The target was the Core-binding (CB) domain-containing protein from Fibrobacteraceae.

Target sequence (residues named without a prefix): MPQKSWSKAEEYIFSFLCIKQYVVPSLTVEEFLDFAQKSLPRLSKSSLKAKLSNVKHLLDSQKISNTIPLKPLRNFSKTNEDAIKDLIESFKLR

Starting antibody Fv (heavy chain H: and light chain L:, each numbered sequentially): VH: EVKLQESGPSLVKPSQTLSLTCSVTGDSVTSNGWSWIRQFPGNRLEYMGFVIPNGNIIYNPSLKSRISITRDTSKNQYYLDLNSVTTEDTAVYYCANTALQYWGQGTTVTVSS VL: DIELTQSPATLSVTPGNSVSISCRASQSLSDFPAMQEVFWYQQKSHESPRLLIKYAGYLASGIPSRFSGSGSGTDFTLSINSVETEDLAVYFCQQTYNLHFTFGGGTKLEIK

Modelled complex:
Amino acid sequence: MPQKSWSKAEEYIFSFLCIKQYVVPSLTVEEFLDFAQKSLPRLSKSSLKAKLSNVKHLLDSQKISNTIPLKPLRNFSKTNEDAIKDLIESFKLR
Amino acid sequence: EVKLQESGPSLVKPSQTLSLTCSVTGDSVTSNGWSWIRQFPGNRLEYMGFVIPNGNIIYNPSLKSRISITRDTSKNQYYLDLNSVTTEDTAVYYCANTALQYWGQGTTVTVSS
Amino acid sequence: DIELTQSPATLSVTPGNSVSISCRASQSLSDFPAMQEVFWYQQKSHESPRLLIKYAGYLASGIPSRFSGSGSGTDFTLSINSVETEDLAVYFCQQTYNLHFTFGGGTKLEIK
């Protein structure tokens, strides 16, 4: 199936879930993707995984040390970037 | 397998600083989040604070003026310092990862003159 | 602080019967319907707590299937189907909704 475009709300929700999982790492990557899909049922697991790779890139570029076991991908959206930056400040990761 | 072990004194006098060490094996102290929890007489649990993998620390606000959590990457250890203790700080102290999947055995600390 | 109220404080059961333990939060523990930020722990005498349930309903690795969790919003339940004598313990709920994690007061399960 073709990947559907993400809404701004979906990008913020997923960014929040990623930062929360970073702060309280309670799930494996596969468990996290299954969990996130319950909050974002319109999006495929492959789409969620690709977005997590974007989040890894964004955390790396902000020098937030992380162990996300995915190759970073640079094709992040502006909303994803803005959400991650805001959440980094809100969770005091810097 | 990740293993955690607390160490430190079992008796501390009021007004002194309680200092505990957690030794981590099976994971790097910088690869996970790590926490201190205590259990009072009567079973009540309190989450004291944790260090995030990037080194930033989140403290329980009720303890924020008295608590310090630090880590030493060369020894693969992290630490609790609790200042100005009273008898109300008598508890079993646990180290654990932030998600509380791996726990140390716990160490009993009594605050008494 | 988010308060978690567990009930009952003590529960006595004959092996083979089923029990439920309640955890009520002072505010909703979910911003999203699928994300219920409650964890459950078992603590046997002279042992460290043991993780049973993640996110209200996800069984932790190695935990017997007779344990289950449910609930949403402010009301959460740990269920033990067909209690065994080894289940003698104190059970705690915990919230992770905010970064000031809090525990319930515990429920002691006794075996008749």
């Amino acid at each position: 199936m073709p990947q559907k475009s993400w809404s701004k709300a979906e990008e913020y929700i997923f960014s929040f879930l990623c930062i929360k999982q970073y702060v309280v790492p309670s799930l494996t990557v596969e468990e996290f993707l299954d969990f996130a899909q319950k909050s974002l049922p319109r999006l495929s697991k492959s789409s969620l995984k690709a977005k997590l790779s974007n989040v890894k890139h964004l955390l790396d570029s902000q020098k937030i040390s992380n162990t996300i076991p995915l190759k970073p991908l640079r094709n992040f959206s502006k909303t994803n970037e803005d959400a991650i930056k805001d959440l980094i400040e809100s969770f005091k990761l810097r | 397998e990740v293993k955690l072990q607390e160490s430190g004194p079992s008796l501390v006098k009021p007004s002194q600083t309680l200092s505990l060490t957690c030794s981590v094996t099976g994971d790097s102290v910088t690869s996970n989040g790590w926490s201190w929890i205590r259990q009072f007489p009567g079973n009540r649990l309190e989450y004291m604070g944790f260090v995030i993998p990037n080194g930033n620390i989140i403290y329980n606000p009720s303890l924020k003026s008295r608590i310090s959590i630090t880590r030493d990457t060369s020894k693969n250890q992290y630490y609790l310092d609790l200042n100005s203790v009273t008898t109300e700080d008598t508890a079993v102290y646990y180290c654990a990862n932030t998600a509380l999947q791996y726990w140390g055995q716990g160490t009993t600390v009594t605050v008494s003159s | 602080d988010i308060e978690l109220t567990q009930s009952p404080a003590t529960l006595s059961v004959t092996p083979g019967n089923s029990v439920s333990i309640s955890c009520r939060a002072s505010q909703s523990l979910s911003d999203f319907p699928a994300m219920q930020e409650v964890f459950w722990y078992q603590q046997k005498s002279h042992e460290s707590p043991r993780l049973l349930i993640k996110y209200a309903g996800y069984l932790a690795s190695g935990i017997p299937s007779r344990f289950s969790g449910s609930g949403s919003g402010t009301d959460f339940t740990l269920s033990i189907n067909s209690v065994e004598t080894e289940d003698l313990a104190v059970y705690f709920c915990q919230q992770t909704y905010n970064l000031h994690f809090t525990f319930g007061g515990g429920t002691k399960l006794e075996i008749k």

All structures and binding outcomes described here were predicted by computation, and none was measured.

The first mutant, H:N54Q in CDR-H2, gave a large predicted loss. H:Asn54 had hydrogen-bonded to the target's Tyr22 through its own backbone, and also to the backbone of Leu93. Glutamine, one methylene longer, instead bonded to the backbones of Lys63 and Ser65 and lay against Ile64. Meanwhile H:Ile52 lost Tyr22 and Val23, and H:Thr98 lost Val24, so the new contacts apparently came at the expense of better ones. The starting design remained the parent.

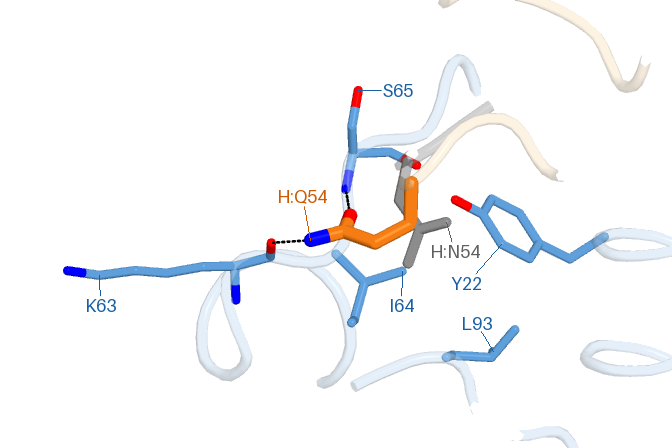
H:N54Q near Tyr22, Lys63, Ile64, Ser65 and Leu93, with the old side chain gray, the new one orange and target residues blue. In every panel, a dashed line is a polar contact in that particular model; the text counts only contacts that most of the models share.

With L:F39Y in CDR-L1 and L:T96V in CDR-L3, computed binding went down. The tyrosine kept the ring contact with Ser26 and added a hydrogen bond to it, but L:Tyr55 lost its own bond to that serine, suggesting an exchange with no net benefit. L:Val96 preserved the backbone hydrogen bond to Lys20, while H:Ile52 came away from Tyr22. Neither mutation was kept.

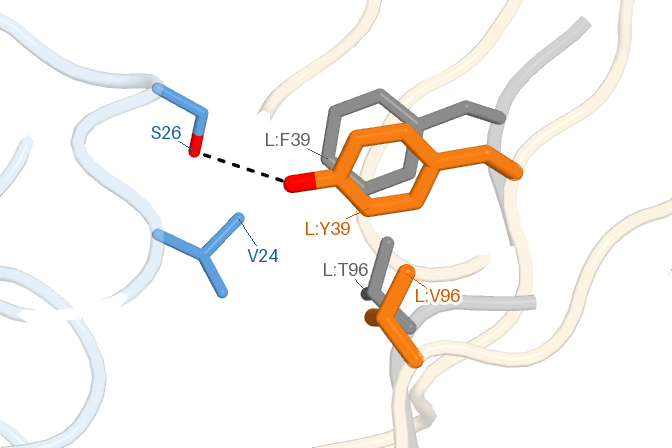
L:F39Y and L:T96V with the target's Val24 and Ser26.

H:G33Y, in CDR-H1, made the modelled interaction much weaker. The glycine had no stable contact with the target, and with tyrosine there the complex could not be placed reliably. There may have been too little room for an aromatic ring.

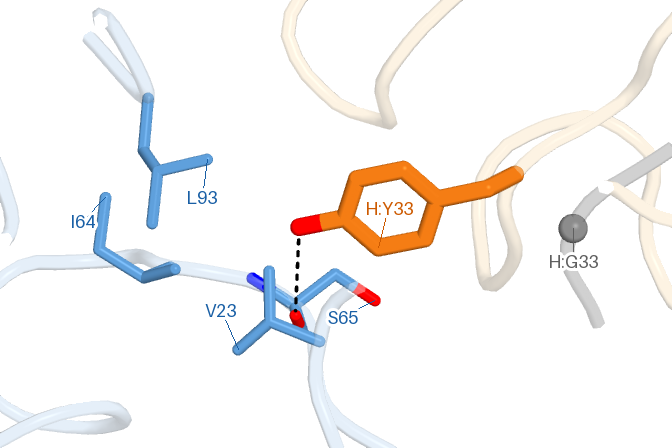
H:G33Y with the target's Val23, Ile64, Ser65 and Leu93.

Pairing H:Q101P in CDR-H3 with L:P33E in CDR-L1 brought a large predicted loss. Proline removed the hydrogen bond from H:Gln101 to the backbone of Ser26, and H:Ile52 lost Tyr22. Neither L:Pro33 nor its glutamate replacement held a lasting contact. The missing bond was a plausible cause, though this mutant alone could not separate the two mutations.

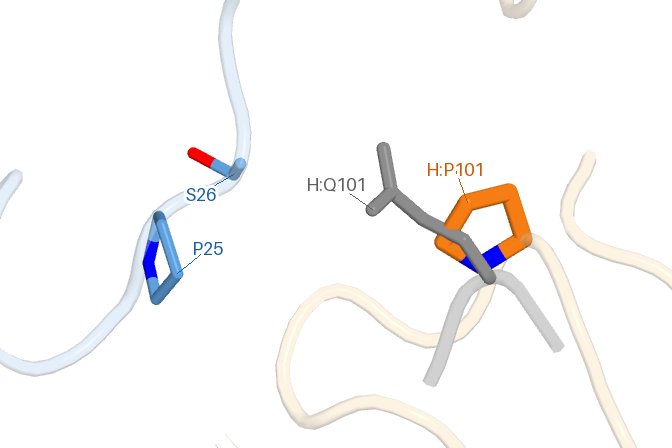
H:Q101P beside the target's Pro25 and Ser26.

After L:F101N in CDR-L3, computed binding fell sharply. The phenylalanine had rested on Val24, and the mutant yielded no dependable binding geometry. A small polar amide was probably a poor substitute for a ring covering a hydrophobic side chain.

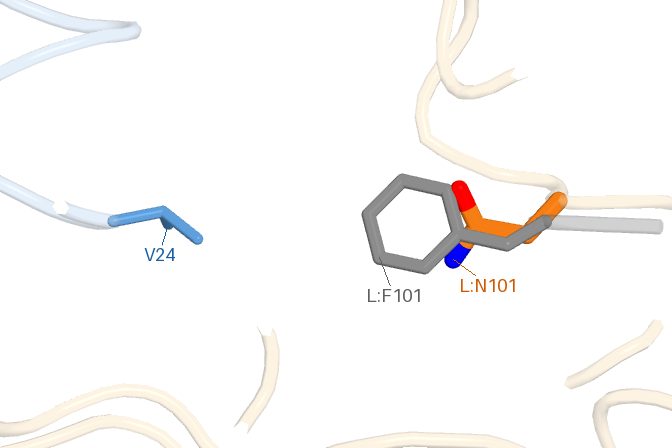
L:F101N beside the target's Val24.

L:T96S weakened the modelled interaction. Serine kept the backbone hydrogen bond to Lys20, as valine had, and H:Ile52 again lost Tyr22. The local contacts did not explain the result, and threonine stayed.

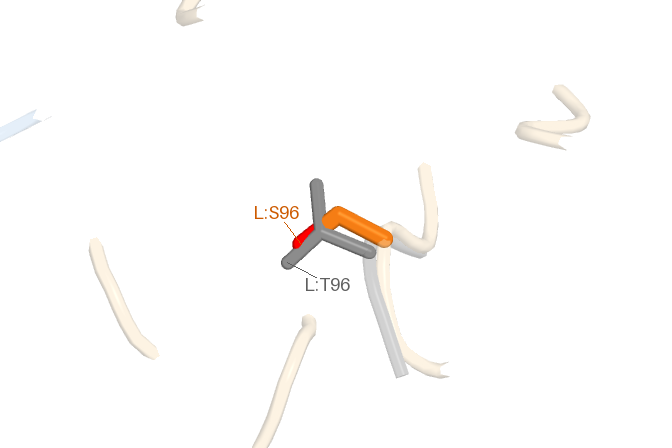
L:T96S, with no target residue near enough to be drawn.

H:P53V, in CDR-H2, produced a predicted gain. Both proline and valine lay against Tyr22, so no new partner accounted for it. The branched side chain may have fitted the ring better, or removing proline may have let the loop relax. This mutant became the parent.

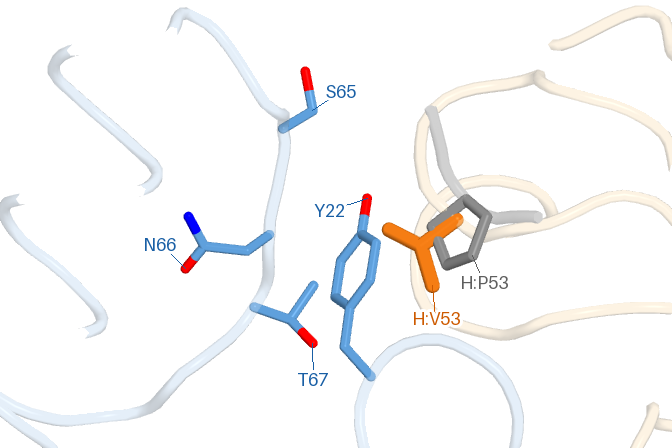
H:P53V with the target's Tyr22, Ser65, Asn66 and Thr67.

L:F32I, in CDR-L1, left computed binding about the same. Isoleucine retained the contacts with Ile13 and Phe16 and also reached Leu17. This hydrophobic helix face seemed to accept an aliphatic group as readily as an aromatic one. The parent kept its phenylalanine.

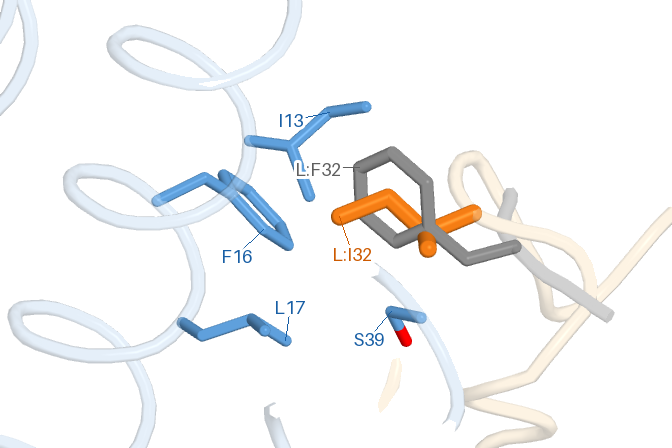
L:F32I with the target's Ile13, Phe16, Leu17 and Ser39.

On its own, H:Q101P drove computed binding far down. The glutamine's hydrogen bond to the Ser26 backbone vanished again, L:Lys54 lost its bond to the same backbone, and L:Met35 left Lys20. Proline, which cannot donate a hydrogen bond and constrains its loop, was thus enough to cause a large predicted loss without L:P33E.

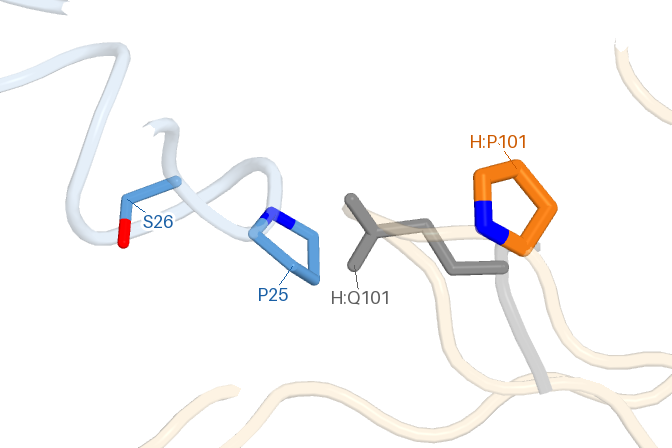
H:Q101P next to the target's Pro25 and Ser26.

The combination of L:Y58F in CDR-L2 and L:F101R greatly weakened the modelled interaction. In the parent, L:Tyr58 lay against Phe35 and Lys38 and hydrogen-bonded to the lysine, while L:Phe101 covered Val24. The mutant's structure was too uncertain for contacts to be read. Given L:F101N, a charge beside Val24 was the likelier culprit, although the missing hydroxyl could have contributed.

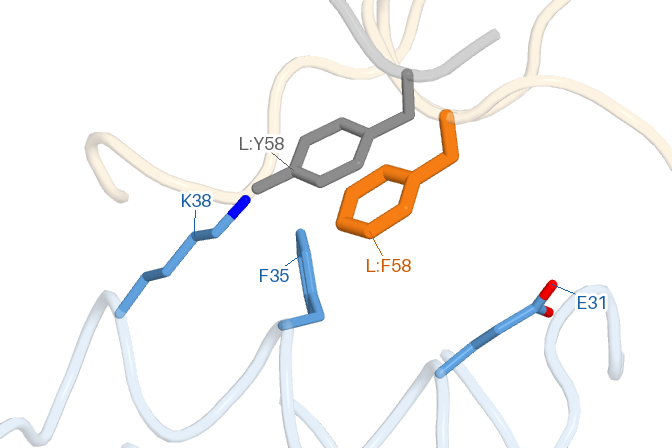
L:Y58F with the target's Glu31, Phe35 and Lys38.

With H:V53I and L:P33A together, computed binding went up. H:Ile53 stayed on Tyr22 with a slightly larger hydrophobic side chain. Where L:Pro33 had made no stable contact, alanine touched Leu17 and formed a backbone hydrogen bond to Ser39, perhaps because replacing proline frees a backbone NH. The contacts of CDR-L1 shifted around it: L:Asp31 gained Phe16 and L:Phe32 gained Tyr12, while L:Ala34 left Lys38 and L:Met35 left Leu17 and Lys20. Neither mutation could be credited alone, and both passed into the new parent.

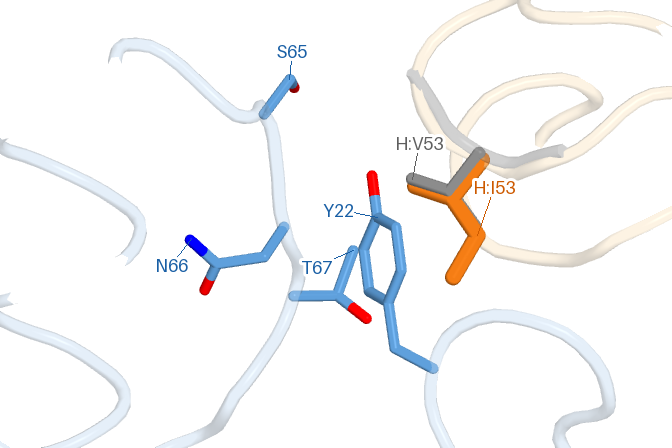
H:V53I with the target's Tyr22, Ser65, Asn66 and Thr67.

H:N56V, in CDR-H2, made no appreciable difference to the modelled interaction. Valine gave up the asparagine's hydrogen bonds to the backbones of Lys92 and Leu93 but still leaned on Leu93. Those bonds near the target's C-terminus may have been worth little, or nonpolar contact may have compensated. Asparagine was retained.

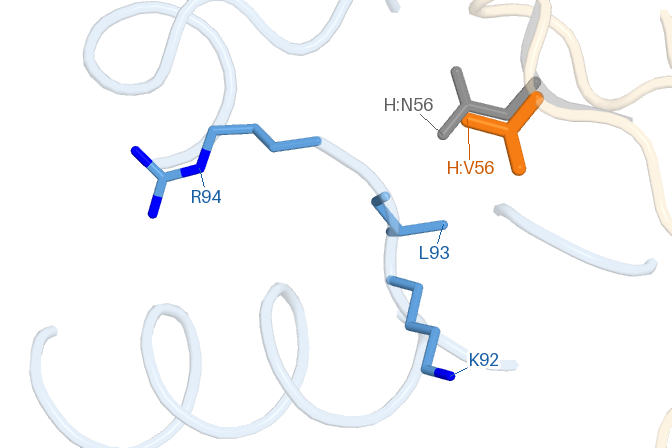
H:N56V with the target's Lys92, Leu93 and Arg94.

For H:T98G in CDR-H3, the predicted loss was large. Threonine had sat firmly against Val24, whereas glycine only grazed it. Removing the side chain probably left a gap and may also have loosened the loop.

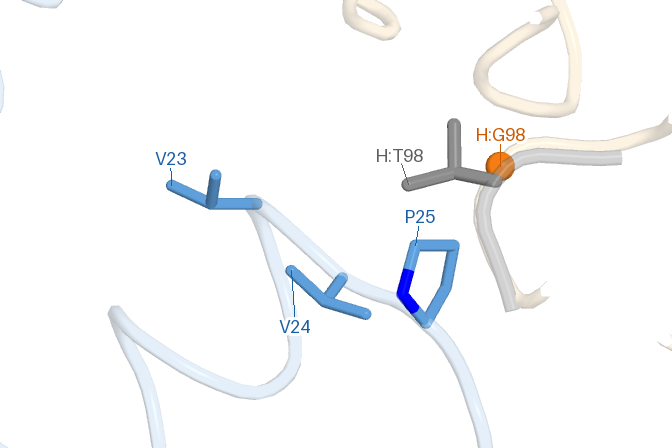
H:T98G with the target's Val23, Val24 and Pro25.

The mutant carrying H:G33N and L:Y58L was about level with the parent in computed binding. H:Asn33 hydrogen-bonded to the backbones of Tyr22 and Val23 and met Pro25, so this site could house a side chain smaller than tyrosine. However, H:Ile53 traded Tyr22 for Ser65, H:Asn54 lost its bond to Tyr22, and L:Leu58 held Phe35 but not Lys38. Gains and losses may have cancelled, and neither mutation was carried forward.

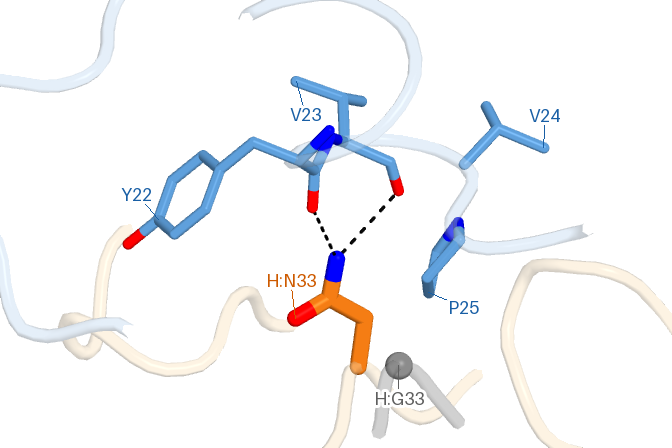
H:G33N with the target's Tyr22, Val23, Val24 and Pro25.

H:S31H, in CDR-H1, was predicted to be roughly neutral. Histidine settled against Thr67, which serine had merely brushed. Extra contact with this loop seemed to add little, and the parent was unchanged.

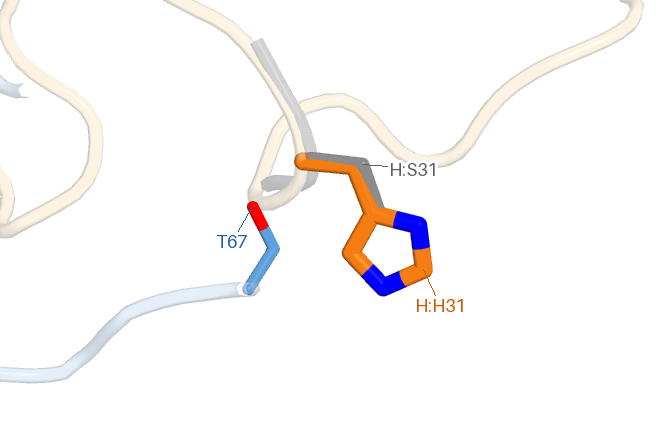
H:S31H beside the target's Thr67.

When H:T30V in CDR-H1 accompanied H:T98G, the modelled interaction became far weaker. H:Val30 lost the threonine's faint contact with Thr67, and H:Gly98 only skimmed Val24 and Pro25. New light-chain contacts with Phe16 and Leu17 did not rescue the mutant. Since H:T98G alone had also cost heavily, it was the probable cause.

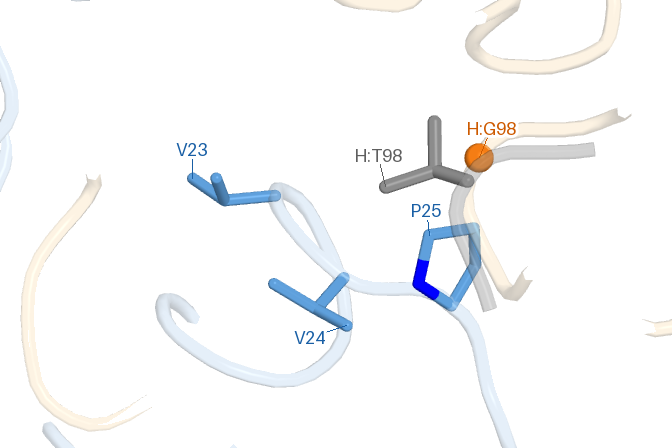
H:T98G near the target's Val23, Val24 and Pro25.

L:Y55E, in CDR-L2, lowered computed binding. Glutamate still hydrogen-bonded to Ser26 but lacked the ring's contacts with Leu27 and Phe35. Although L:Ala56 picked up Phe35 and L:Tyr58 reached Leu27, they apparently could not replace the tyrosine's hydrophobic surface.

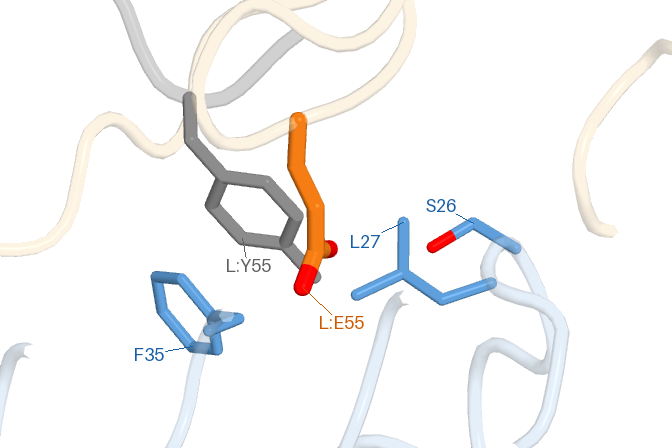
L:Y55E with the target's Ser26, Leu27 and Phe35.

L:F39E together with L:Y55S led to a large predicted loss. Both rings had pressed against the target around Ser26. The glutamate hardly reached that residue, and L:Ser55 made only glancing contact with Ser26 and Leu27, losing both the hydrogen bond and Phe35. CDR-L1 also shed contacts with Tyr12, Phe16 and Leu17. Stripping both rings probably left the target loop poorly supported, and the parent was kept.

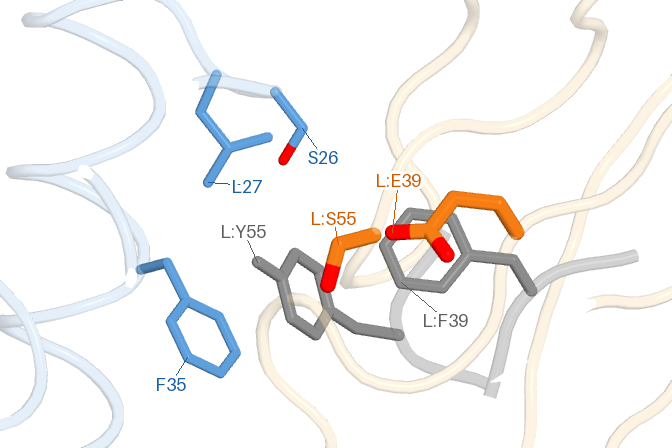
L:Y55S and L:F39E with the target's Ser26, Leu27 and Phe35.

The best design overall carried H:P53I, reached by way of valine, and L:P33A. It showed a large predicted gain over the start, with a confidently modelled interface.

Final sequence: VH: EVKLQESGPSLVKPSQTLSLTCSVTGDSVTSNGWSWIRQFPGNRLEYMGFVIINGNIIYNPSLKSRISITRDTSKNQYYLDLNSVTTEDTAVYYCANTALQYWGQGTTVTVSS VL: DIELTQSPATLSVTPGNSVSISCRASQSLSDFAAMQEVFWYQQKSHESPRLLIKYAGYLASGIPSRFSGSGSGTDFTLSINSVETEDLAVYFCQQTYNLHFTFGGGTKLEIK

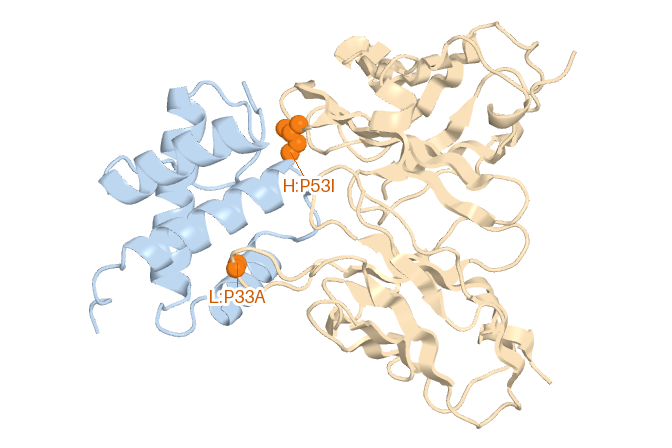
The final complex, with the target pale blue, the binder pale orange and the side chains of H:Ile53 and L:Ala33 as orange spheres.

Taken together, the predictions favored a binder that closely surrounded the target's stretch from Tyr22 to Leu27. That meant a branched hydrophobic residue such as H:Ile53 on Tyr22, the short amide of H:Asn54 beside it, H:Thr98 and the aromatic L:Phe101 on Val24, and a hydrogen-bonding H:Gln101 at the Ser26 backbone. They also favored keeping the rings of L:Phe39 and L:Tyr55 around Ser26, the tyrosine extending to Leu27 and Phe35, and leaving L:Thr96 in place. On the helix bearing Ile13, Phe16 and Leu17, L:Phe32 and L:Ile32 served about equally, and the small L:Ala33 was favored in company with H:Ile53.

The predictions went against shrinking H:Thr98 to glycine, making L:Phe101 or L:Tyr55 a charged or small polar residue, lengthening H:Asn54, replacing H:Gln101 with proline, or putting a bulky ring in place of H:Gly33. Adding contact at Thr67 or giving up the hydrogen bonds of H:Asn56 scarcely moved computed binding, so a close fit around Val24 and Ser26 appeared to matter more than either.